Computed effects of substitutions in a minibinder against a Steinernema MD-2-related lipid-recognition protein

The target was an MD-2-related lipid-recognition domain-containing protein from the nematode Steinernema; the chain modelled may be one domain of it. Proteins of this family typically bind lipids.

Target sequence: MALRYALLASLLALSLGCDSFPNGTDHAFHWWSCGAADGVSVSAVQPVNPDGSPQYPVRLDQDLHIAVDLINNNRIFSKLSLDVTVWTWSGLFKCGWKQIPTFGLLEDLDACDMSLTCPLKTGSGPITVKLPFSKYGIIIRLLKNNAPYQLKYELSDENGNVAYCLMAQTRALTK

The binder was an 81-residue minibinder of four helices.

Starting binder sequence: MKRQRLRELKDEVAADPDNEELIREFLELYAEIALEADDEDALEFAVDIARDGDKDDDIREIAGDFARRFLERRAREAARQ

This is the structural model for those sequences.
């Protein structure tokens, strides 16, 4: 019976792909807060090249560095856990932000080990956030090259309370 | 049993993230689990991968095989009803 092959062929033919860049991500990096502890705020977020110049589109075939202007009027954070969620711009019938599988690899991470210099002291100043994509090739290899992505970067303190939550939308290169 | 093996492979891939054979083994097992779970979100993701000409051939084959098997199972179940 050819019905099963006809169904697969029909679905593949009807899947038109999502080739637009929502929210101006073709040209610009966008970010916003999804939560913060009292007195914690961020005034600037900028992906950067090794020479410190702005990087856009961002590159995921290497570790990504992000310059962040942080204000911490709360307390010293000596231990921070990190949860990262990633969405791709996708859909079989309607384009939208769809969460991608990260296989549990981006949950409950030690932010101080892999992403930030800890302790996160009180005061104002620039910090560098590292996203070590070189360690997550299994995820990066599944991503479309030169495509829009949404990301949530959520830091939690030792009690499970949010220290800072960042949303971003960007165009990214995987090769 | 499969989920336990998946957790072991996840740890092995994390320790050796450039090991192509481990990555393939992990993705094949993940696909088997997703098929058994009737995971529609995995289908959408797999179709995107299978249609992407920039993907490695083995990754595209894993995704395409999963999508075909997913749809064939759904067709067999619909025919039974």
């Amino acid at each position: 019976m050819a019905l099963r092959y006809a169904l697969l062929a029909s679905l593949l033919a009807l899947s038109l792909g999502c080739d637009s860049f929502p929210n101006g991500t073709d040209h610009a990096f966008h970010w916003w807060s999804c939560g913060a502890a009292d007195g914690v705020s961020v005034s600037a977020v900028q992906p950067v090249n090794p020479d410190g110049s702005p990087q856009y589109p961002v590159r995921l075939d290497q570790d990504l560095h992000i310059a962040v202007d942080l204000i911490n009027n709360n307390r010293i954070f000596s231990k921070l856990s990190l949860d990262v969620t990633v969405w791709t711009w996708s859909g079989l019938f309607k384009c939208g932000w769809k969460q991608i599988p990260t296989f549990g690899l981006l949950e409950d991470l030690d932010a101080c080990d892999m992403s930030l210099t800890c302790p996160l002291k009180t005061g104002s100043g620039p910090i560098t956030v590292k996203l070590p994509f070189s360690k997550y090739g299994i995820i990066i290899r599944l991503l479309k090259n030169n495509a829009p992505y949404q990301l949530k970067y959520e830091l939690s303190d030792e009690n499970g309370n949010v220290a800072y939550c960042l949303m971003a939308q960007t165009r990214a290169l995987t090769k | 049993m499969k989920r336990q093996r998946l957790r072991e492979l996840k740890d092995e891939v994390a320790a050796d993230p450039d090991n192509e054979e481990l990555i393939r083994e992990f993705l094949e097992l993940y696909a088997e689990i997703a098929l058994e779970a009737d995971d529609e979100d995995a289908l959408e993701f797999a179709v995107d991968i299978a249609r992407d000409g920039d993907k490695d051939d083995d990754i595209r084959e894993i995704a395409g095989d999963f999508a075909r098997r997913f749809l064939e199972r759904r067709a067999r179940e619909a025919a039974r009803q």

All structures and outcomes here were computed, with binding judged by a model's own scoring of the interface; nothing was measured.

The starting binder faced three parts of the target. Helices 1 and 2 lay against a target helix containing Ile138, Arg141 and Leu142, and against the loop holding Phe103 and Leu105. Helix 3 covered Ser90, Leu92, Ile100 and Pro101, and its end reached Leu12 and Ser15. Helix 4 met the target's N-terminal helix at Arg4 and Leu11. The surface was thus largely greasy, with basic residues around it. The starting binder was the first reference, and a mutant replaced it only by scoring above it.

1. The first mutant was E21D/E28L/D48N. Binder Glu21 and Glu28, on helix 2, had no steady target contact, while Asp48, on helix 3, hydrogen-bonded to target Ser90. The mutant scored below the reference, which was kept. Asn48 merely grazed Ser90, and Asp21 and Leu28 still touched nothing steadily. Loss of the hydrogen bond may have contributed, but the three substitutions were not separated.

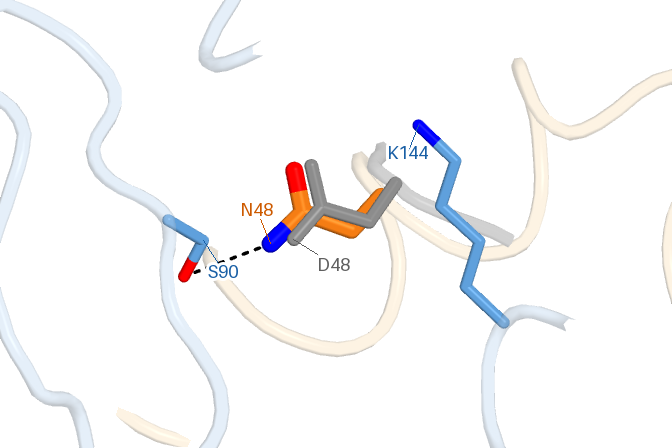
Close-up of D48N with target residues Ser90 and Lys144; the old side chain is gray, the new one orange and the target's residues blue. Throughout, dashed lines are the polar contacts of just the one model drawn; the text counts only contacts that most of the models share.

2. The next mutant carried D41N alone. Asp41, on helix 3, had no steady contact with the target. Its score was level with the reference, which stayed in place. Asn41 made no steady contact either, so removing this negative charge probably mattered little in that setting.

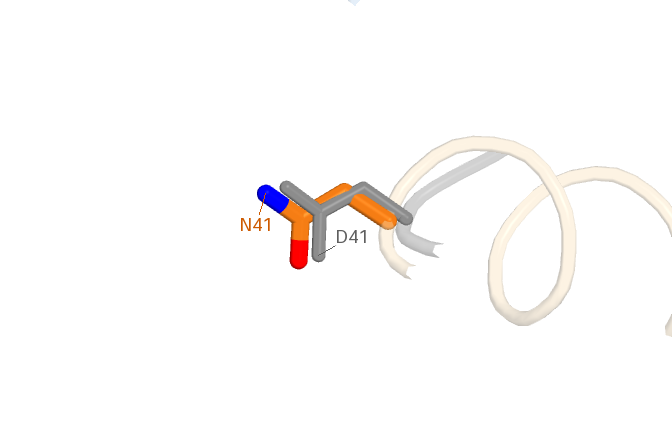
Close-up of D41N; no target residue is close enough to be drawn.

3. P17D/D54G/L71N changed three separate places. Pro17, in the loop after helix 1, packed on target Lys135; Asp54, in the loop after helix 3, formed a salt bridge with Lys175; Leu71, on helix 4, packed on Leu11. This mutant scored far below the reference and was dropped. Asp17 still lay on Lys135, but Gly54 and Asn71 had no steady contact. The whole pose shifted, and Asp48 lost its hydrogen bond to Ser90. Losing both a charge pair and a nonpolar contact plausibly hurt, though neither can be singled out.

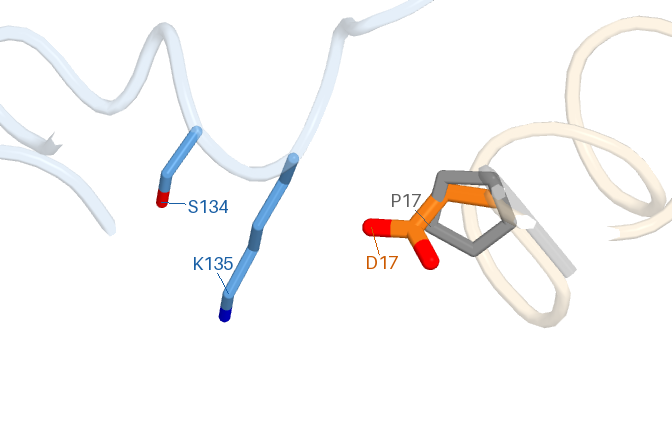
Close-up of P17D with target residues Ser134 and Lys135.

4. E44D shortened an acidic side chain on helix 3, where Glu44 had packed on target Leu92. The mutant and the reference scored about the same, and the reference was retained. Asp44 made only loose contacts with Ser90, Gly91, Leu92 and Lys98. The negative charge was preserved, which may be why the shorter side chain was tolerated.

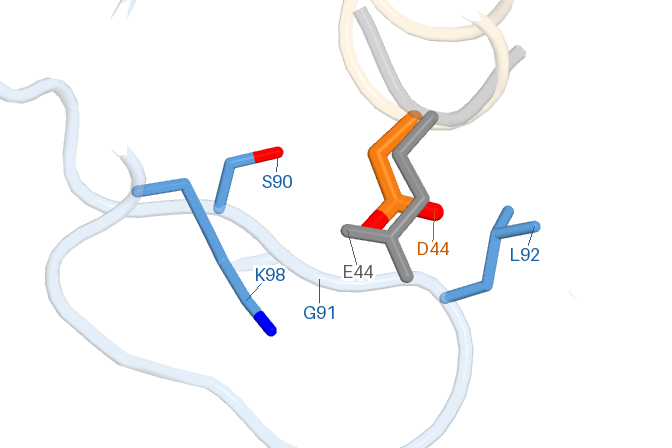
Close-up of E44D with target residues Ser90, Gly91, Leu92 and Lys98.

5. F26Y added a hydroxyl to an aromatic ring on helix 2. Phe26 had packed on target Phe103 and Ile138. The score fell far below the reference, which was unchanged. Tyr26 kept its contact with Phe103 and gained a hydrogen bond to that residue's backbone, but no longer packed on Ile138. Nearby, Glu20 lost its salt bridge with Arg141 and Leu27 its contact with Leu142. The likely reason is that a polar group suited this greasy surface poorly, and the new hydrogen bond did not make up for it.

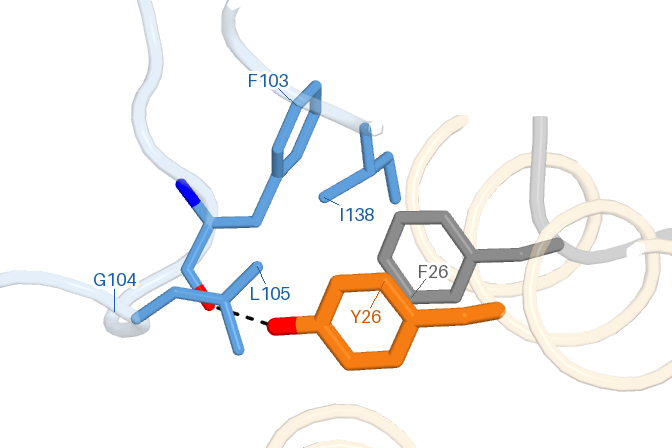
Close-up of F26Y with target residues Phe103, Gly104, Leu105 and Ile138.

6. D41N/L43F/K55L brought back D41N with two new substitutions. Asp41 again had no steady contact; Leu43, on helix 3, just reached target Leu11; Lys55, in the loop after helix 3, packed on Arg141 and Leu142 and hydrogen-bonded to the backbone of Leu143. This mutant scored above the reference and replaced it, so Asn41, Phe43 and Leu55 were carried forward. Phe43 packed on Leu11, and Leu55 kept Leu142 while giving up the hydrogen bond. Leu71 also gained Leu7, whereas Asp54 lost its salt bridge with Lys175. Added nonpolar contact is a plausible cause; D41N alone had made no difference, but L43F and K55L were not tested apart.

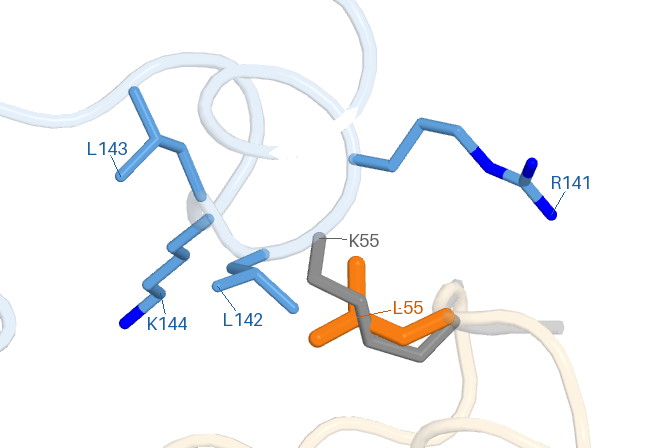
Close-up of K55L with target residues Arg141, Leu142, Leu143 and Lys144.

7. L71E put a charge on helix 4. In the new reference, Leu71 packed on target Leu7, Leu8 and Leu11. The mutant scored far below that reference, which was kept. Glu71 had no steady contact, and contacts to Leu92 and Leu142 were lost elsewhere. A negative charge is poorly matched to a cluster of leucines, which probably explains the drop.

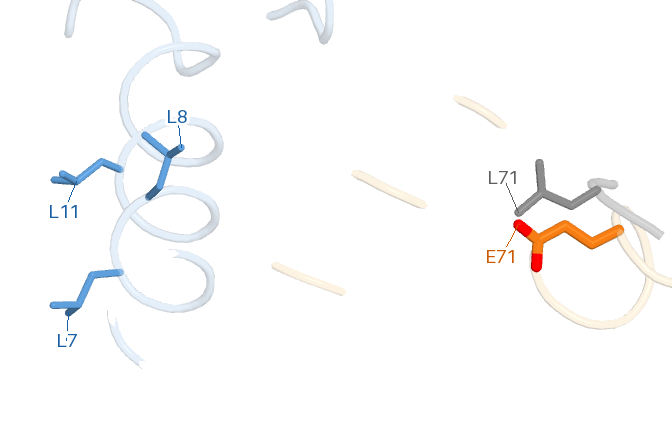
Close-up of L71E with target residues Leu7, Leu8 and Leu11.

8. P17A/F43M/F45Y altered one loop residue and two aromatic residues of helix 3. Pro17 grazed target Lys135, Phe43 packed on Leu11, and Phe45 packed on Ile100, Pro101 and Leu142. The result was far below the reference, which remained. Ala17 had only loose contacts, and Met43 had none that was steady. Tyr45 still packed on Ile100 and Pro101, added Thr88, and hydrogen-bonded to the backbone of Leu142. On helix 4, Arg68 lost Tyr5 and Glu72 lost Arg4. The missing aromatic contact at Leu11 may have contributed, but the substitutions cannot be ranked.

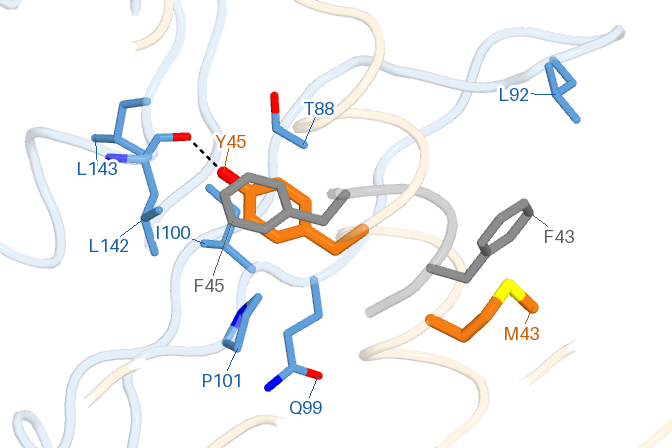
Close-up of F45Y and F43M with target residues Thr88, Leu92, Gln99, Ile100, Pro101, Leu142 and Leu143.

9. R68Q/L71Q/E72Q replaced three helix 4 residues with glutamine. Arg68 packed on target Arg4 and Tyr5, despite sharing Arg4's charge; Leu71 packed on Leu7, Leu8 and Leu11; Glu72 formed a salt bridge with Arg4. The mutant scored below the reference and was not adopted. None of the glutamines held a steady contact, and Arg51 lost its contacts with Ser15. Loss of both the nonpolar and the charged contacts fits the decline, without showing which counted most.

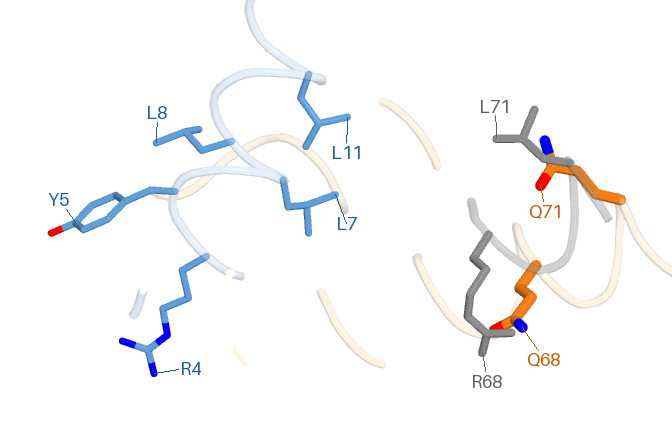
Close-up of L71Q and R68Q with target residues Arg4, Tyr5, Leu7, Leu8 and Leu11.

10. L27F/F45T/R51A changed helices 2 and 3. Leu27 packed on target Phe103, Ile138 and Leu142; Phe45 on Ile100, Pro101 and Leu142; Arg51 packed on Leu12 and Ser15 and hydrogen-bonded to Ser15. Again the reference stood, with the mutant far below it. Phe27 packed on Ile138, Arg141 and Leu142, but Thr45 and Ala51 had no steady contact. The pose shifted, and Glu44 lost a salt bridge with Lys98. The two smaller side chains probably left contacts unfilled, though their separate effects are unknown.

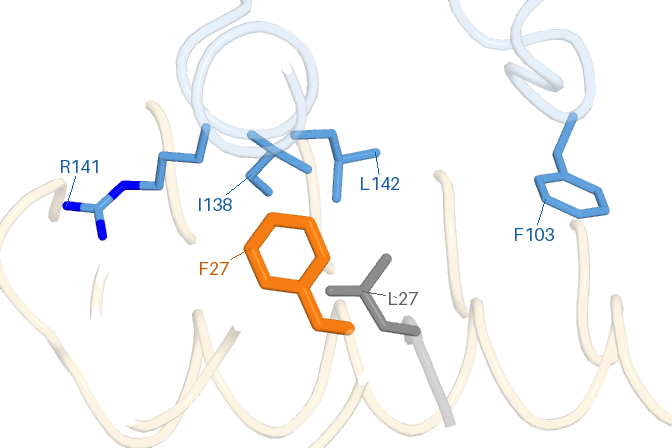
Close-up of L27F with target residues Phe103, Ile138, Arg141 and Leu142.

11. V47F/R51S/D56Y combined two helix 3 substitutions with one in the following loop. Val47 packed on target Leu92, Arg51 held Leu12 and Ser15, and Asp56 formed a salt bridge with Arg141. Once more the score was far below the reference, which was left unaltered. Phe47 still packed on Leu92, Ser51 had no steady contact, and Tyr56 packed on Arg141 without the salt bridge. Asp48 exchanged its hydrogen bond to Ser90 for a salt bridge with Lys144. Loss of charged contacts at positions 51 and 56 is a reasonable explanation, but a shared one.

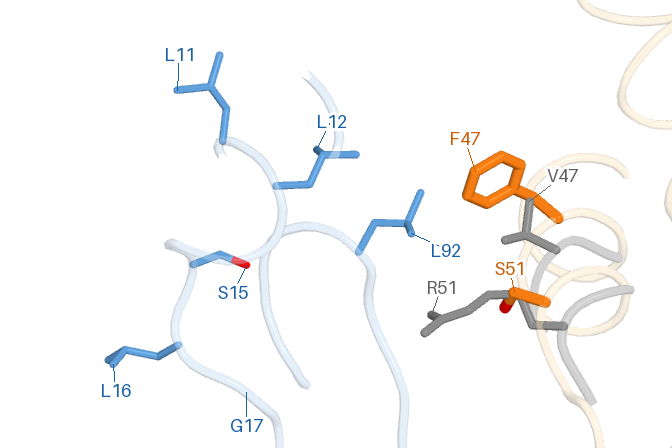
Close-up of R51S and V47F with target residues Leu11, Leu12, Ser15, Leu16, Gly17 and Leu92.

12. R74Q neutralized a helix 4 residue that had no steady contact. The mutant matched the reference closely and did not replace it. Gln74 packed on target Tyr5, while Arg68 lost that same residue and Leu71 lost Leu7. Glu40 gained a salt bridge with Arg4. These gains and losses may have roughly cancelled.

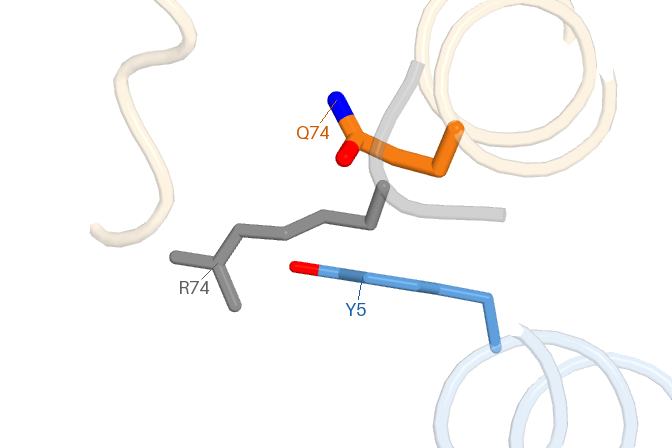
Close-up of R74Q with target residue Tyr5.

13. V13I enlarged a nonpolar side chain on helix 1, where Val13 packed on target Ile138. No real difference in score followed, and the reference kept Val13. Ile13 only skimmed Ile138, and Glu44 lost its salt bridge with Lys98. The two side chains are chemically alike, which may account for the small effect.

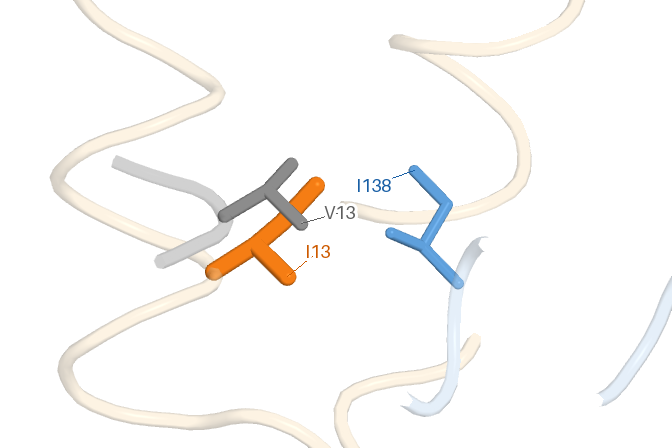
Close-up of V13I with target residue Ile138.

14. F26Y/D48E/R51V revisited three contact positions. Phe26 packed on target Phe103 and Ile138, Asp48 hydrogen-bonded to Ser90, and Arg51 held Leu12 and Ser15. The mutant finished far below the reference and was set aside. Tyr26 hydrogen-bonded to the backbone of Phe103 and packed on Phe103 and Leu105, but lost Ile138; Glu48 and Val51 had no steady contact. The pose shifted. The added polarity at position 26 probably contributed, as F26Y alone had also scored far below its reference.

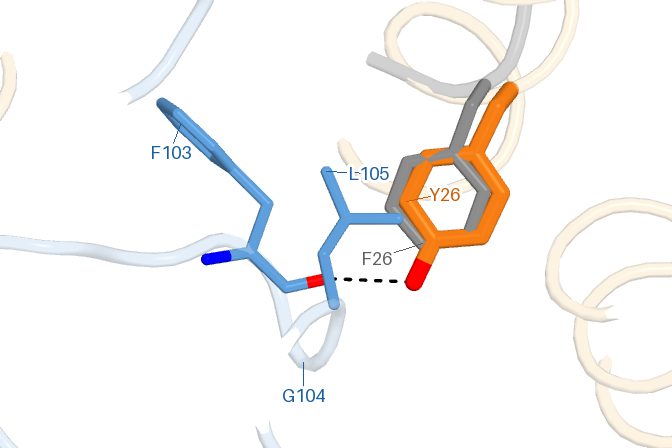
Close-up of F26Y, with the old binder laid onto the new pose, and target residues Phe103, Gly104 and Leu105.

15. D39S removed a negative charge from the loop between helices 2 and 3, where Asp39 had no steady target contact. This mutant scored far above the reference and took its place, carrying Ser39 forward. Ser39 itself only brushed target Pro101 and Phe103. On helix 1, Arg3 now packed on Phe103, and Leu6 and Arg7 on Leu105, while Glu20 lost its salt bridge with Arg141 and Phe26 its contact with Phe103. An uncharged residue may sit more easily beside this nonpolar loop, but the contacts do not fully explain so large a gain.

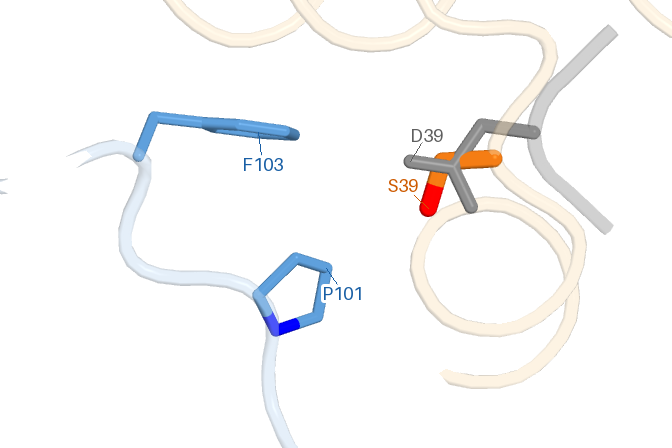
Close-up of D39S with target residues Pro101 and Phe103.

The best design was therefore the D39S mutant, which differed from the starting binder by D39S/D41N/L43F/K55L. It scored far above the start, and the model was confident of its predicted interface.

Final binder sequence: MKRQRLRELKDEVAADPDNEELIREFLELYAEIALEADSENAFEFAVDIARDGDLDDDIREIAGDFARRFLERRAREAARQ

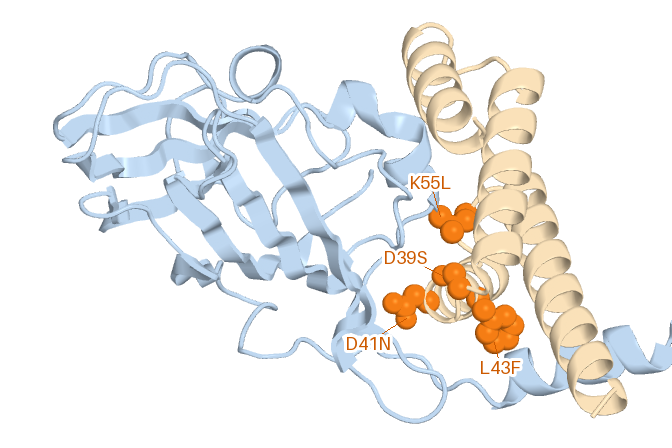
The whole final complex, with the target pale blue, the binder pale orange, and the side chains that differ from the start as orange spheres.

The predictions favored a binder that is nonpolar at its center and charged at selected edges. Position 26 needed a purely nonpolar aromatic side chain facing Ile138 and the Phe103 to Leu105 loop: tyrosine scored far below both alone and in a group. Position 71 needed a nonpolar side chain against the N-terminal leucines; glutamate alone was costly, and asparagine and glutamine appeared only in groups that also scored below. Phe45, against Ile100 and Leu142, seemed best kept aromatic and nonpolar, though it was changed only in groups.

Around this core, Arg51 at Leu12 and Ser15, Asp48 at Ser90, Asp56 at Arg141 and Glu72 at Arg4 appeared worth keeping. Every mutant that changed one of them scored below its reference, but always with other substitutions present. Leu55 offered nonpolar contact with Leu142, and its benefit was likewise not isolated. Phe43 arrived in the same mutant, yet it had no steady target contact in the final model, so its role is less certain.

The predictions advised against polar or charged groups facing the leucines and Ile138, and against a negative charge at position 39. Conservative changes at positions 13 and 44, and loss of charge at 41 and 74, were tolerated when tested alone, making these the more forgiving places to vary.